Substitutions in a minibinder against a bacterial cupin domain-containing protein

Our target is a bacterial cupin domain-containing protein: MDDRSKLLKFAGPPFRWDAVPVREYKTADARHKDVTRQTLLGEGTGEEPFNFVTRYFEIQPGGYSSLERHQHPHAVVVLRGRGRVILGERTFDIAPYDCVYVSPGVTHQFRATGGEPLGFLCMVDRVRDRPEVVNGPQKAKSRDSNRLGSH

We start from this minibinder: GLQKFLEVLMELEENMPEVNYAAQMLVDVVLDQRAGLPIDKAKLKQVKKELAKIPKDPKYAKLFKALEDVAEGGIKAKTPAEWGKEIDKIMAQ

Backbone model:
């Protein structure tokens, strides 16, 4: 059995890994601004199946990721630049080597706040729910089926 | 609180993508205010200008009013609890 061990060589400038395509977000909605992604491992990258995906996101100055929530968590390590992360009711300034965990169901967003791009690694489950359609059309309030009691 | 405000914005952006720029500038203002930074009046004025360009869908009239109120006065609060209450009051209009 051939193993698929590999090294993705970092090749800056620009802030890139060899042979990894840079993809812009091209969606019908405009809920993000100036975000690119490099998928390093785990999805369309040639490895044997395993349980997570490693991605690098880069947000240009003044840009931001989509405001979203979903049931899969994020594990994030900041690699360059400065930013601010929204985690539900809390916000934090973030800088290189800070580590962020986004819990299931928590509304979150990453925003670039410095003069250079904000870049971070983001690890997610390989099999995961879609961000915008978690629970389908259900809103953030309680389900009626859970409210058959008084009040 | 902040999460409910953001969730309302997320729903609005999904249904009316043309508000996204104004909404995200308003998020910047709200985050700066929560951090105790001075209110950026120029940014607030720009948010108001951008909101005024958007055709007002009667379906969202109360929400647009609430966003305009936030943009006009910012949020006046001394504590996180007061901030959350002010946001909830404004969004309930």
């Amino acid at each position: 059995m051939d193993d698929r061990s590999k090294l993705l060589k970092f090749a800056g400038p620009p802030f890139r890994w060899d042979a990894v395509p840079v993809r812009e977000y091209k969606t019908a909605d405009a809920r993000h601004k100036d975000v690119t992604r490099q998928t390093l491992l785990g999805e369309g990258t040639g490895e044997e199946p395993f349980n997570f995906v490693t991605r690098y996101f880069e947000i240009q100055p003044g840009g931001y990721s989509s405001l979203e929530r979903h049931q899969h968590p994020h594990a994030v390590v900041v690699l360059r630049g400065r930013g601010r992360v929204i985690l539900g009711e809390r916000t934090f300034d973030i800088a290189p080597y800070d580590c962020v965990y986004v819990s299931p169901g928590v509304t979150h967003q990453f925003r670039a706040t410095g003069g250079e791009p904000l870049g971070f690694l983001c690890m997610v489950d390989r099999v995961r729910d879609r961000p915008e359609v978690v629970n389908g059309p259900q809103k953030a309030k309680s389900r009626d089926s859970n409210r058959l009691g008084s009040h | 609180g902040l999460q409910k405000f953001l969730e309302v914005l997320m729903e609005l952006e999904e249904n009316m993508p043309e508000v996204n720029y104004a909404a995200q500038m308003l998020v910047d203002v709200v985050l700066d205010q929560r951090a105790g930074l001075p209110i950026d009046k120029a940014k607030l004025k720009q948010v108001k200008k951008e909101l005024a360009k958007i055709p007002k869908d009667p379906k969202y009239a109360k929400l647009f009013k609430a966003l305009e109120d936030v943009a006009e006065g910012g949020i006046k609060a001394k504590t996180p609890a007061e901030w959350g209450k002010e946001i909830d009051k404004i969004m309930a209009q």

Everything we say about structures and binding here comes from computational prediction, not from measurement.

Mutant 1. Changing the binder's arginine 34 to asparagine is predicted to hurt binding badly. In the starting design, Arg34 reaches from helix 2 to hydrogen-bond with the backbone of target Glu89. Asparagine may be too short to do that, but the mutant has no reliable position on the target, so we cannot inspect its contacts. The starting design remains our template, the best design so far.

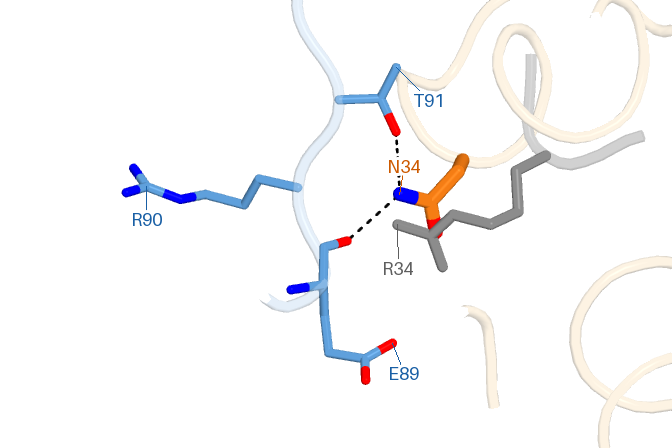
Arginine 34 to asparagine, with the old side chain in gray, the new one in orange, and target Glu89, Arg90 and Thr91 in blue. In every panel, a dashed line is a polar contact in that particular model; the text goes by what most predictions agree on, which may be fewer bonds.

Mutant 2. We build the tyrosine 21 to glutamate mutant from the template, and it is predicted to be much the stronger binder. Tyr21, on helix 2, has no steady target contact, and Glu21 only grazes target Ala30. Next door, though, binder Asn20 now rests against target Asp29 and hydrogen-bonds to its backbone. A smaller, acidic side chain may help the helix settle beside this target loop, which carries the basic Arg31 and Lys33. This mutant becomes the template.

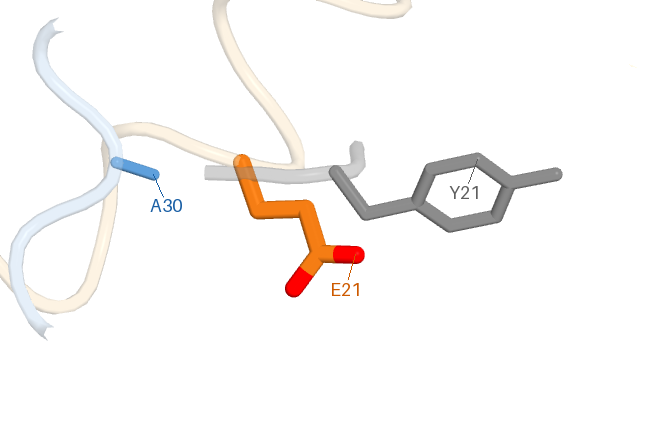
Tyrosine 21 to glutamate, shown with target Ala30.

Mutant 3. The binder bearing glutamate 14 to proline is expected to engage the target about as tightly as the template does. Glu14, on helix 1, only brushes target Arg31 and Val134. Pro14 makes no lasting contact, while binder Leu9 gains packing against target Leu67. Proline usually strains a helix, but perhaps the new packing offsets that cost when so little contact is lost. We keep Glu14.

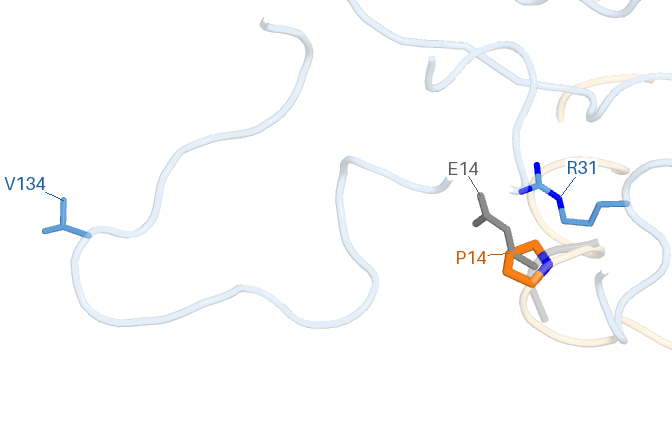
Glutamate 14 to proline, shown with target Arg31 and Val134.

Mutant 4. The valine 27 to tyrosine substitution severely hurts predicted binding. Val27, on helix 2, lies against target Arg111, whose long side chain offers a packing surface as well as a charge. With tyrosine, no dependable complex emerges. A likely explanation is that the ring is too large for the space valine fills. The template is unchanged.

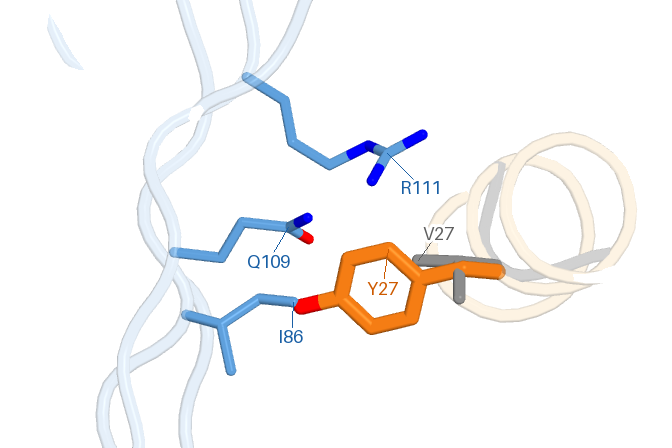
Valine 27 to tyrosine, with the mutant laid onto the template's pose beside target Ile86, Gln109 and Arg111.

Mutant 5. From the same template we make glutamate 7 to glutamine, and it is modelled as the weaker binder. Both side chains, on helix 1, make only glancing contact with target Arg69, so the contacts alone do not explain the drop. Glutamine keeps the size but removes the negative charge, which suggests that attraction to the arginine matters even without close contact. Glu7 stays.

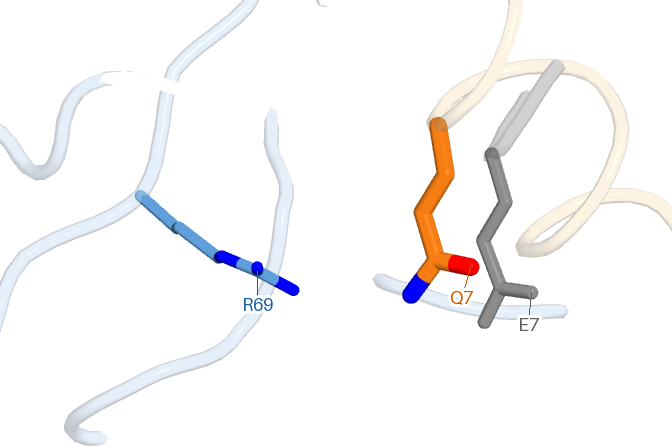
Glutamate 7 to glutamine, shown with target Arg69.

Mutant 6. With leucine 6 changed to glutamate, the binder is predicted to hold the target far less tightly than the template does. Leu6, on helix 1, nestles against target Leu67, Ile86 and Thr107, a largely nonpolar patch. The mutant cannot be placed with confidence. Burying a carboxylate there would presumably strip away its water without supplying an opposite charge. We retain Leu6.

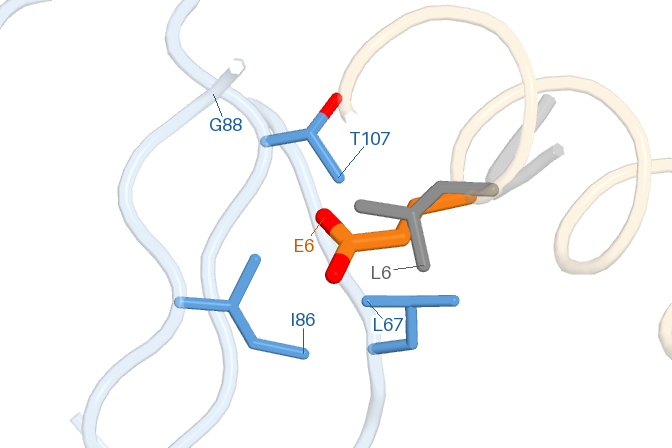
Leucine 6 to glutamate, with the mutant laid onto the template's pose beside target Leu67, Ile86, Gly88 and Thr107.

Mutant 7. Changing glutamate 21 to tryptophan greatly weakens computed binding. A light touch on target Ala30 gives way to an equally light one on target Lys33, and farther along helix 2, binder Leu31 picks up packing against target Thr91. Those shifts hardly account for so large a loss. Since both tyrosine and tryptophan fare much worse than glutamate, this position seems to favor negative charge, less bulk, or both. Glu21 is carried forward.

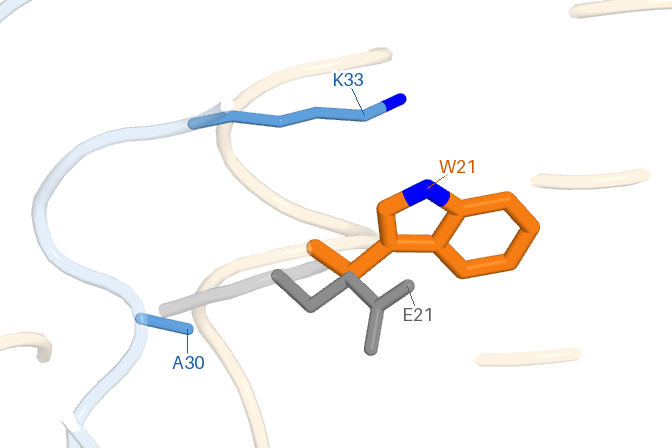
Glutamate 21 to tryptophan, shown with target Ala30 and Lys33.

Mutant 8. The glutamate 13 to tryptophan mutant, built from the template, is predicted to be by far the weaker binder. Glu13, on helix 1, lies along target Arg31 and forms a salt bridge with it, whereas Trp13 leans on target Leu67. Binder Pro17 and Asn20 both let go of target Asp29, and Asn20 bonds to the backbone of target Ala30 instead. The new nonpolar contact apparently cannot replace the original grip on this loop. We keep Glu13.

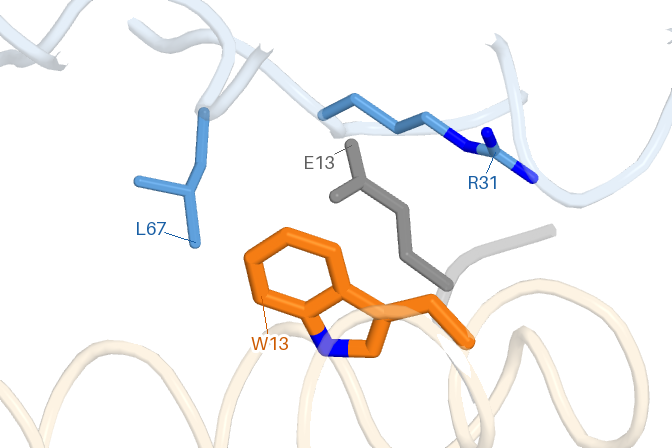
Glutamate 13 to tryptophan, shown with target Arg31 and Leu67.

Mutant 9. The binder carrying aspartate 32 to glutamate is expected to engage the target much less tightly than the template does. Asp32, on helix 2, forms a salt bridge with target Arg84. Glutamate has the same charge and is only a methylene group longer, yet the mutant finds no convincing bound arrangement. We can infer that this pairing depends on geometry as well as charge. Asp32 remains.

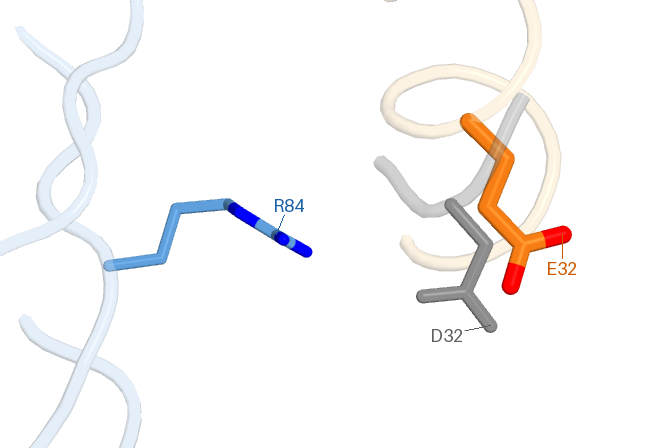
Aspartate 32 to glutamate, shown with target Arg84.

Mutant 10. The arginine 34 to lysine substitution is roughly neutral for predicted binding. The hydrogen bond from Arg34 to the backbone of target Glu89 gives way to a faint contact with the same residue, so that bond looks dispensable. Given the earlier result with asparagine, what may count is a long, positive side chain near the acidic Glu89. The template keeps its arginine.

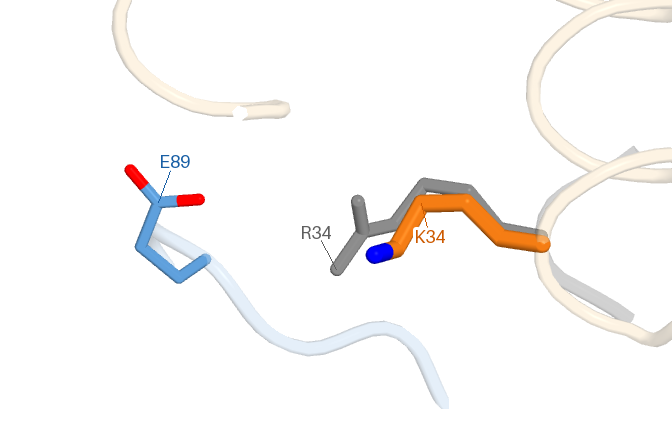
Arginine 34 to lysine, shown with target Glu89.

Mutant 11. We put valine 27 to glutamine into the template, and the result is modelled as a far weaker binder. Val27 sits against target Arg111, while the mutant yields no trustworthy placement to compare. Glutamine and tyrosine are both longer than valine and both carry polar groups, so this spot on helix 2 probably calls for something compact and nonpolar. Val27 stays.

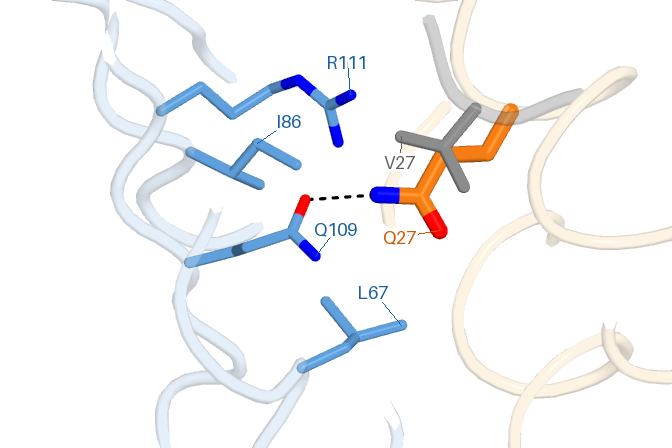
Valine 27 to glutamine, shown with target Leu67, Ile86, Gln109 and Arg111.

Mutant 12. With aspartate 28 changed to tyrosine, the binder is computed to grip the target far less tightly than the template does. Asp28, on helix 2, makes a salt bridge with target Arg111. Tyr28 presses against target Gly62 and Arg111 and hydrogen-bonds to the backbones of target Gly63 and Ala112. Binder Glu21 also gains a salt bridge to target Lys33, but binder Pro17 and Asn20 lose target Asp29. The lost charge pair and loop contacts seem to outweigh all these additions. We stay with Asp28.

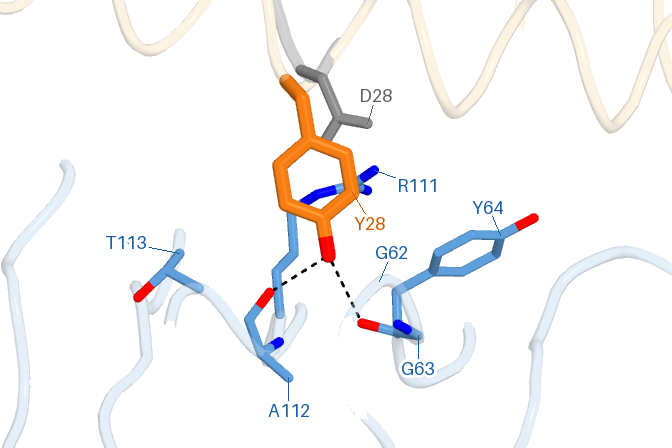
Aspartate 28 to tyrosine, shown with target Gly62, Gly63, Arg111 and Ala112.

Mutant 13. Changing glutamate 14 to lysine is predicted to hurt binding. The slight contacts of Glu14 with target Arg31 and Val134 disappear, and binder Asn20 leaves target Asp29 for the backbone of target Ala30. Proline gives up the same slight contacts on this template without a clear penalty, so the cost here may come from putting a positive charge near Arg31. The template stands.

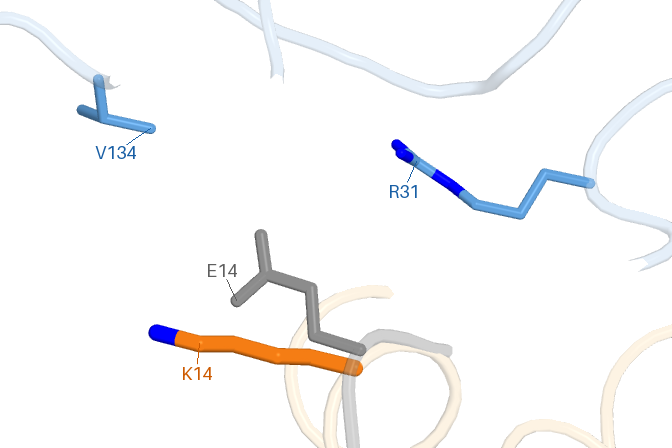
Glutamate 14 to lysine, shown with target Arg31 and Val134.

Mutant 14. We build leucine 9 to valine from the template, and it is predicted to be the stronger binder. Leu9, on helix 1, only skims target Leu67, whereas Val9 packs against it. Binder Asn20 gains a hydrogen bond to the backbone of target Ala30 and stops packing against target Asp29. The shorter side chain may let the helix fit more snugly over the nonpolar patch. This mutant, with both Val9 and Glu21, becomes the template.

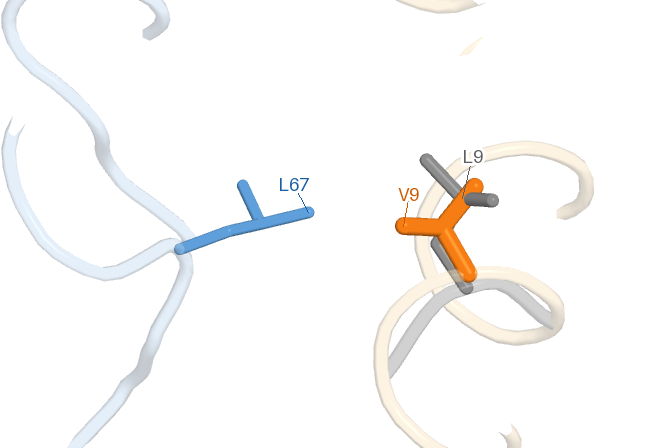
Leucine 9 to valine, shown with target Leu67.

Mutant 15. The binder bearing glutamate 14 to proline, now alongside Val9, is expected to engage the target much less tightly than the template does. In this template Glu14 forms a salt bridge with target Arg31. Pro14 has no stable target contact, although binder Glu21 gains a salt bridge to target Lys33. The same substitution is about neutral in mutant 3, plausibly because Glu14 contributes less there. What a substitution costs can depend on the rest of the design. We keep Glu14.

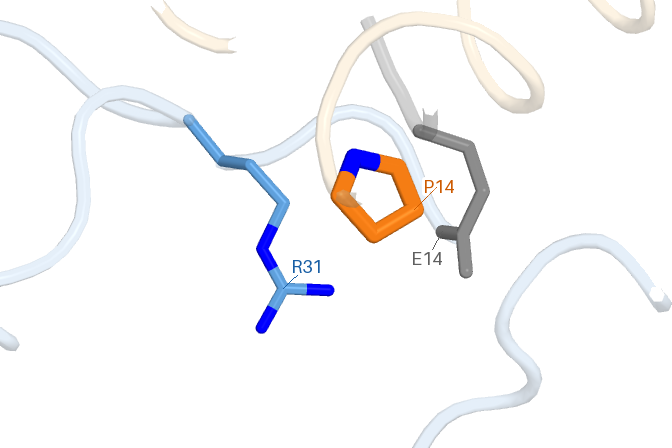
Glutamate 14 to proline, shown with target Arg31.

Mutant 16. The aspartate 32 to proline substitution sharply reduces predicted binding. The salt bridge to target Arg84 dwindles to a marginal contact, and binder Arg34 loses its hydrogen bond to the backbone of target Glu89. Proline has neither a charge nor a backbone amide hydrogen, so it may distort this part of helix 2 as well as removing the charge pair. Asp32 is retained.

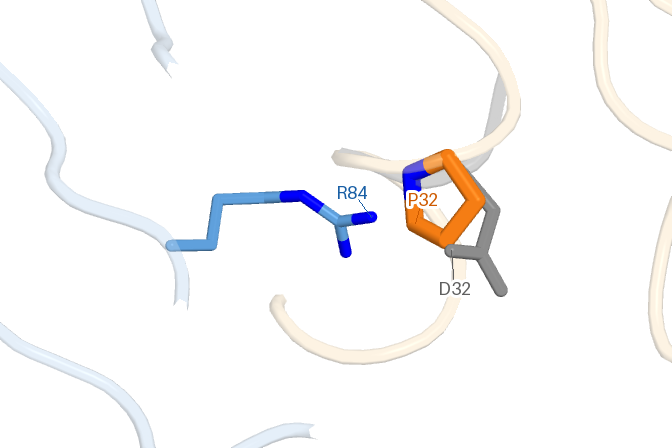
Aspartate 32 to proline, shown with target Arg84.

Mutant 17. Made from the template, the glutamate 7 to isoleucine mutant is modelled as much the weaker binder. Here Glu7 has a salt bridge with target Arg69, while Ile7 merely grazes target Val134. Binder Glu13 also stops packing against target Arg31, and binder Arg34 loses its bond to the backbone of target Glu89. Together with the glutamine result, this points to a need for negative charge at position 7. The template is unchanged.

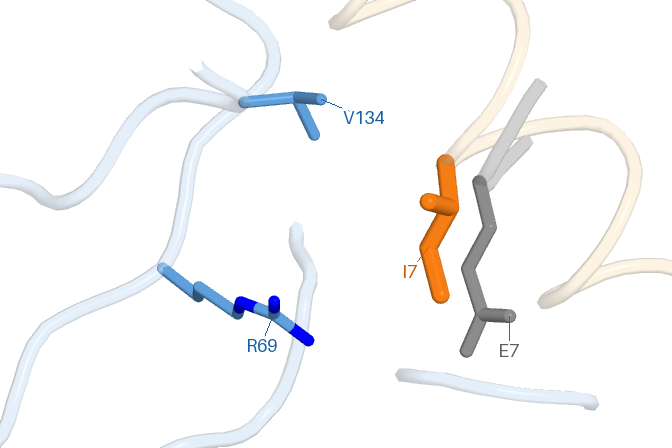
Glutamate 7 to isoleucine, with the template laid onto the mutant's pose beside target Arg69 and Val134.

Mutant 18. With leucine 31 changed to aspartate, the binder is predicted to engage the target far less tightly than the template does. Leu31, on helix 2, rests on target Arg84 and Ile86. Asp31 keeps those contacts, adding salt bridges to target Arg84 and Arg111 and a hydrogen bond to target Thr91. Binder Asp28 and Asp32 also gain contacts with Arg111. However, binder Leu6 shifts from target Ile86 to Thr107, binder Asn20 loses its bond to target Ala30, and binder Gln24 loses its backbone hydrogen bond to Arg111. Burying a charge beside Ile86, along with these rearrangements, probably costs more than the new bonds repay. Leu31 stays.

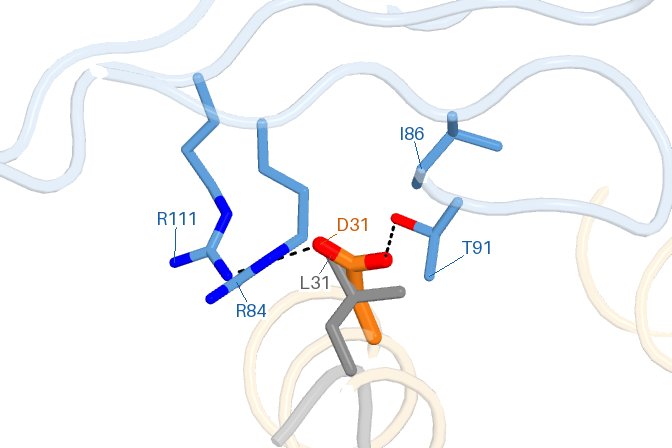
Leucine 31 to aspartate, shown with target Arg84, Ile86, Thr91 and Arg111.

The best design overall is mutant 14, which combines tyrosine 21 to glutamate with leucine 9 to valine. Its interface is modelled with confidence, and it is predicted to bind far better than the starting design.

Here is its sequence: GLQKFLEVVMELEENMPEVNEAAQMLVDVVLDQRAGLPIDKAKLKQVKKELAKIPKDPKYAKLFKALEDVAEGGIKAKTPAEWGKEIDKIMAQ

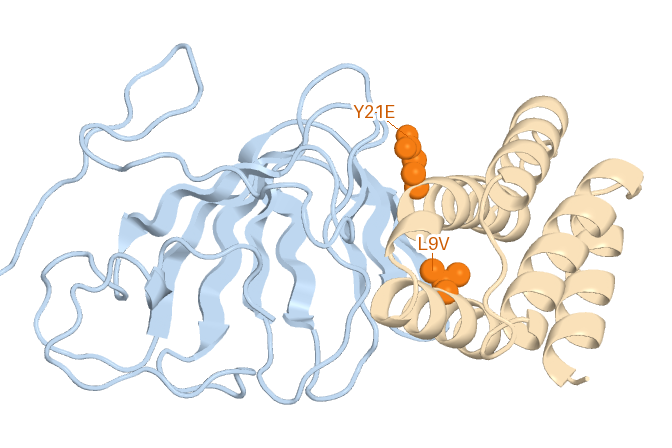
The whole final complex, with the target in pale blue, the binder in pale orange, and the substituted side chains, Val9 and Glu21, as orange spheres.

So what does this target want from a binder? The predictions favor a closely fitted nonpolar center. On helix 1, Leu6, Val9 and Met10 cover target Leu67, with Leu6 also reaching target Ile86. On helix 2, compact Val27 meets target Arg111, and Leu31 meets target Arg84 and Ile86.

Around that center, they favor acidic binder residues facing the target's arginines: Glu7 with Arg69, Glu13 and Glu14 with Arg31, Asp28 with Arg111, and the short Asp32 with Arg84. Binder position 21 does best with glutamate, and position 34 accepts arginine or lysine. The modelled interface also includes hydrogen bonds from binder Asn20 to target Ala30, from binder Gln24 to target Gln109 and Arg111, and from the backbone of binder Leu2 and Gln3 to target Glu89, although no mutant tests these directly.

On the binder, the predictions argue against acidic residues at positions 6 and 31, large aromatic rings at 13, 21, 27 and 28, a longer side chain at 27 or 32, and a short neutral one at 34. They also disfavor removing the charge at 7, reversing it at 14, or replacing a salt-bridging residue with proline. Extra contacts alone do not ensure stronger predicted binding: the side chain's size and charge have to suit the surface it meets.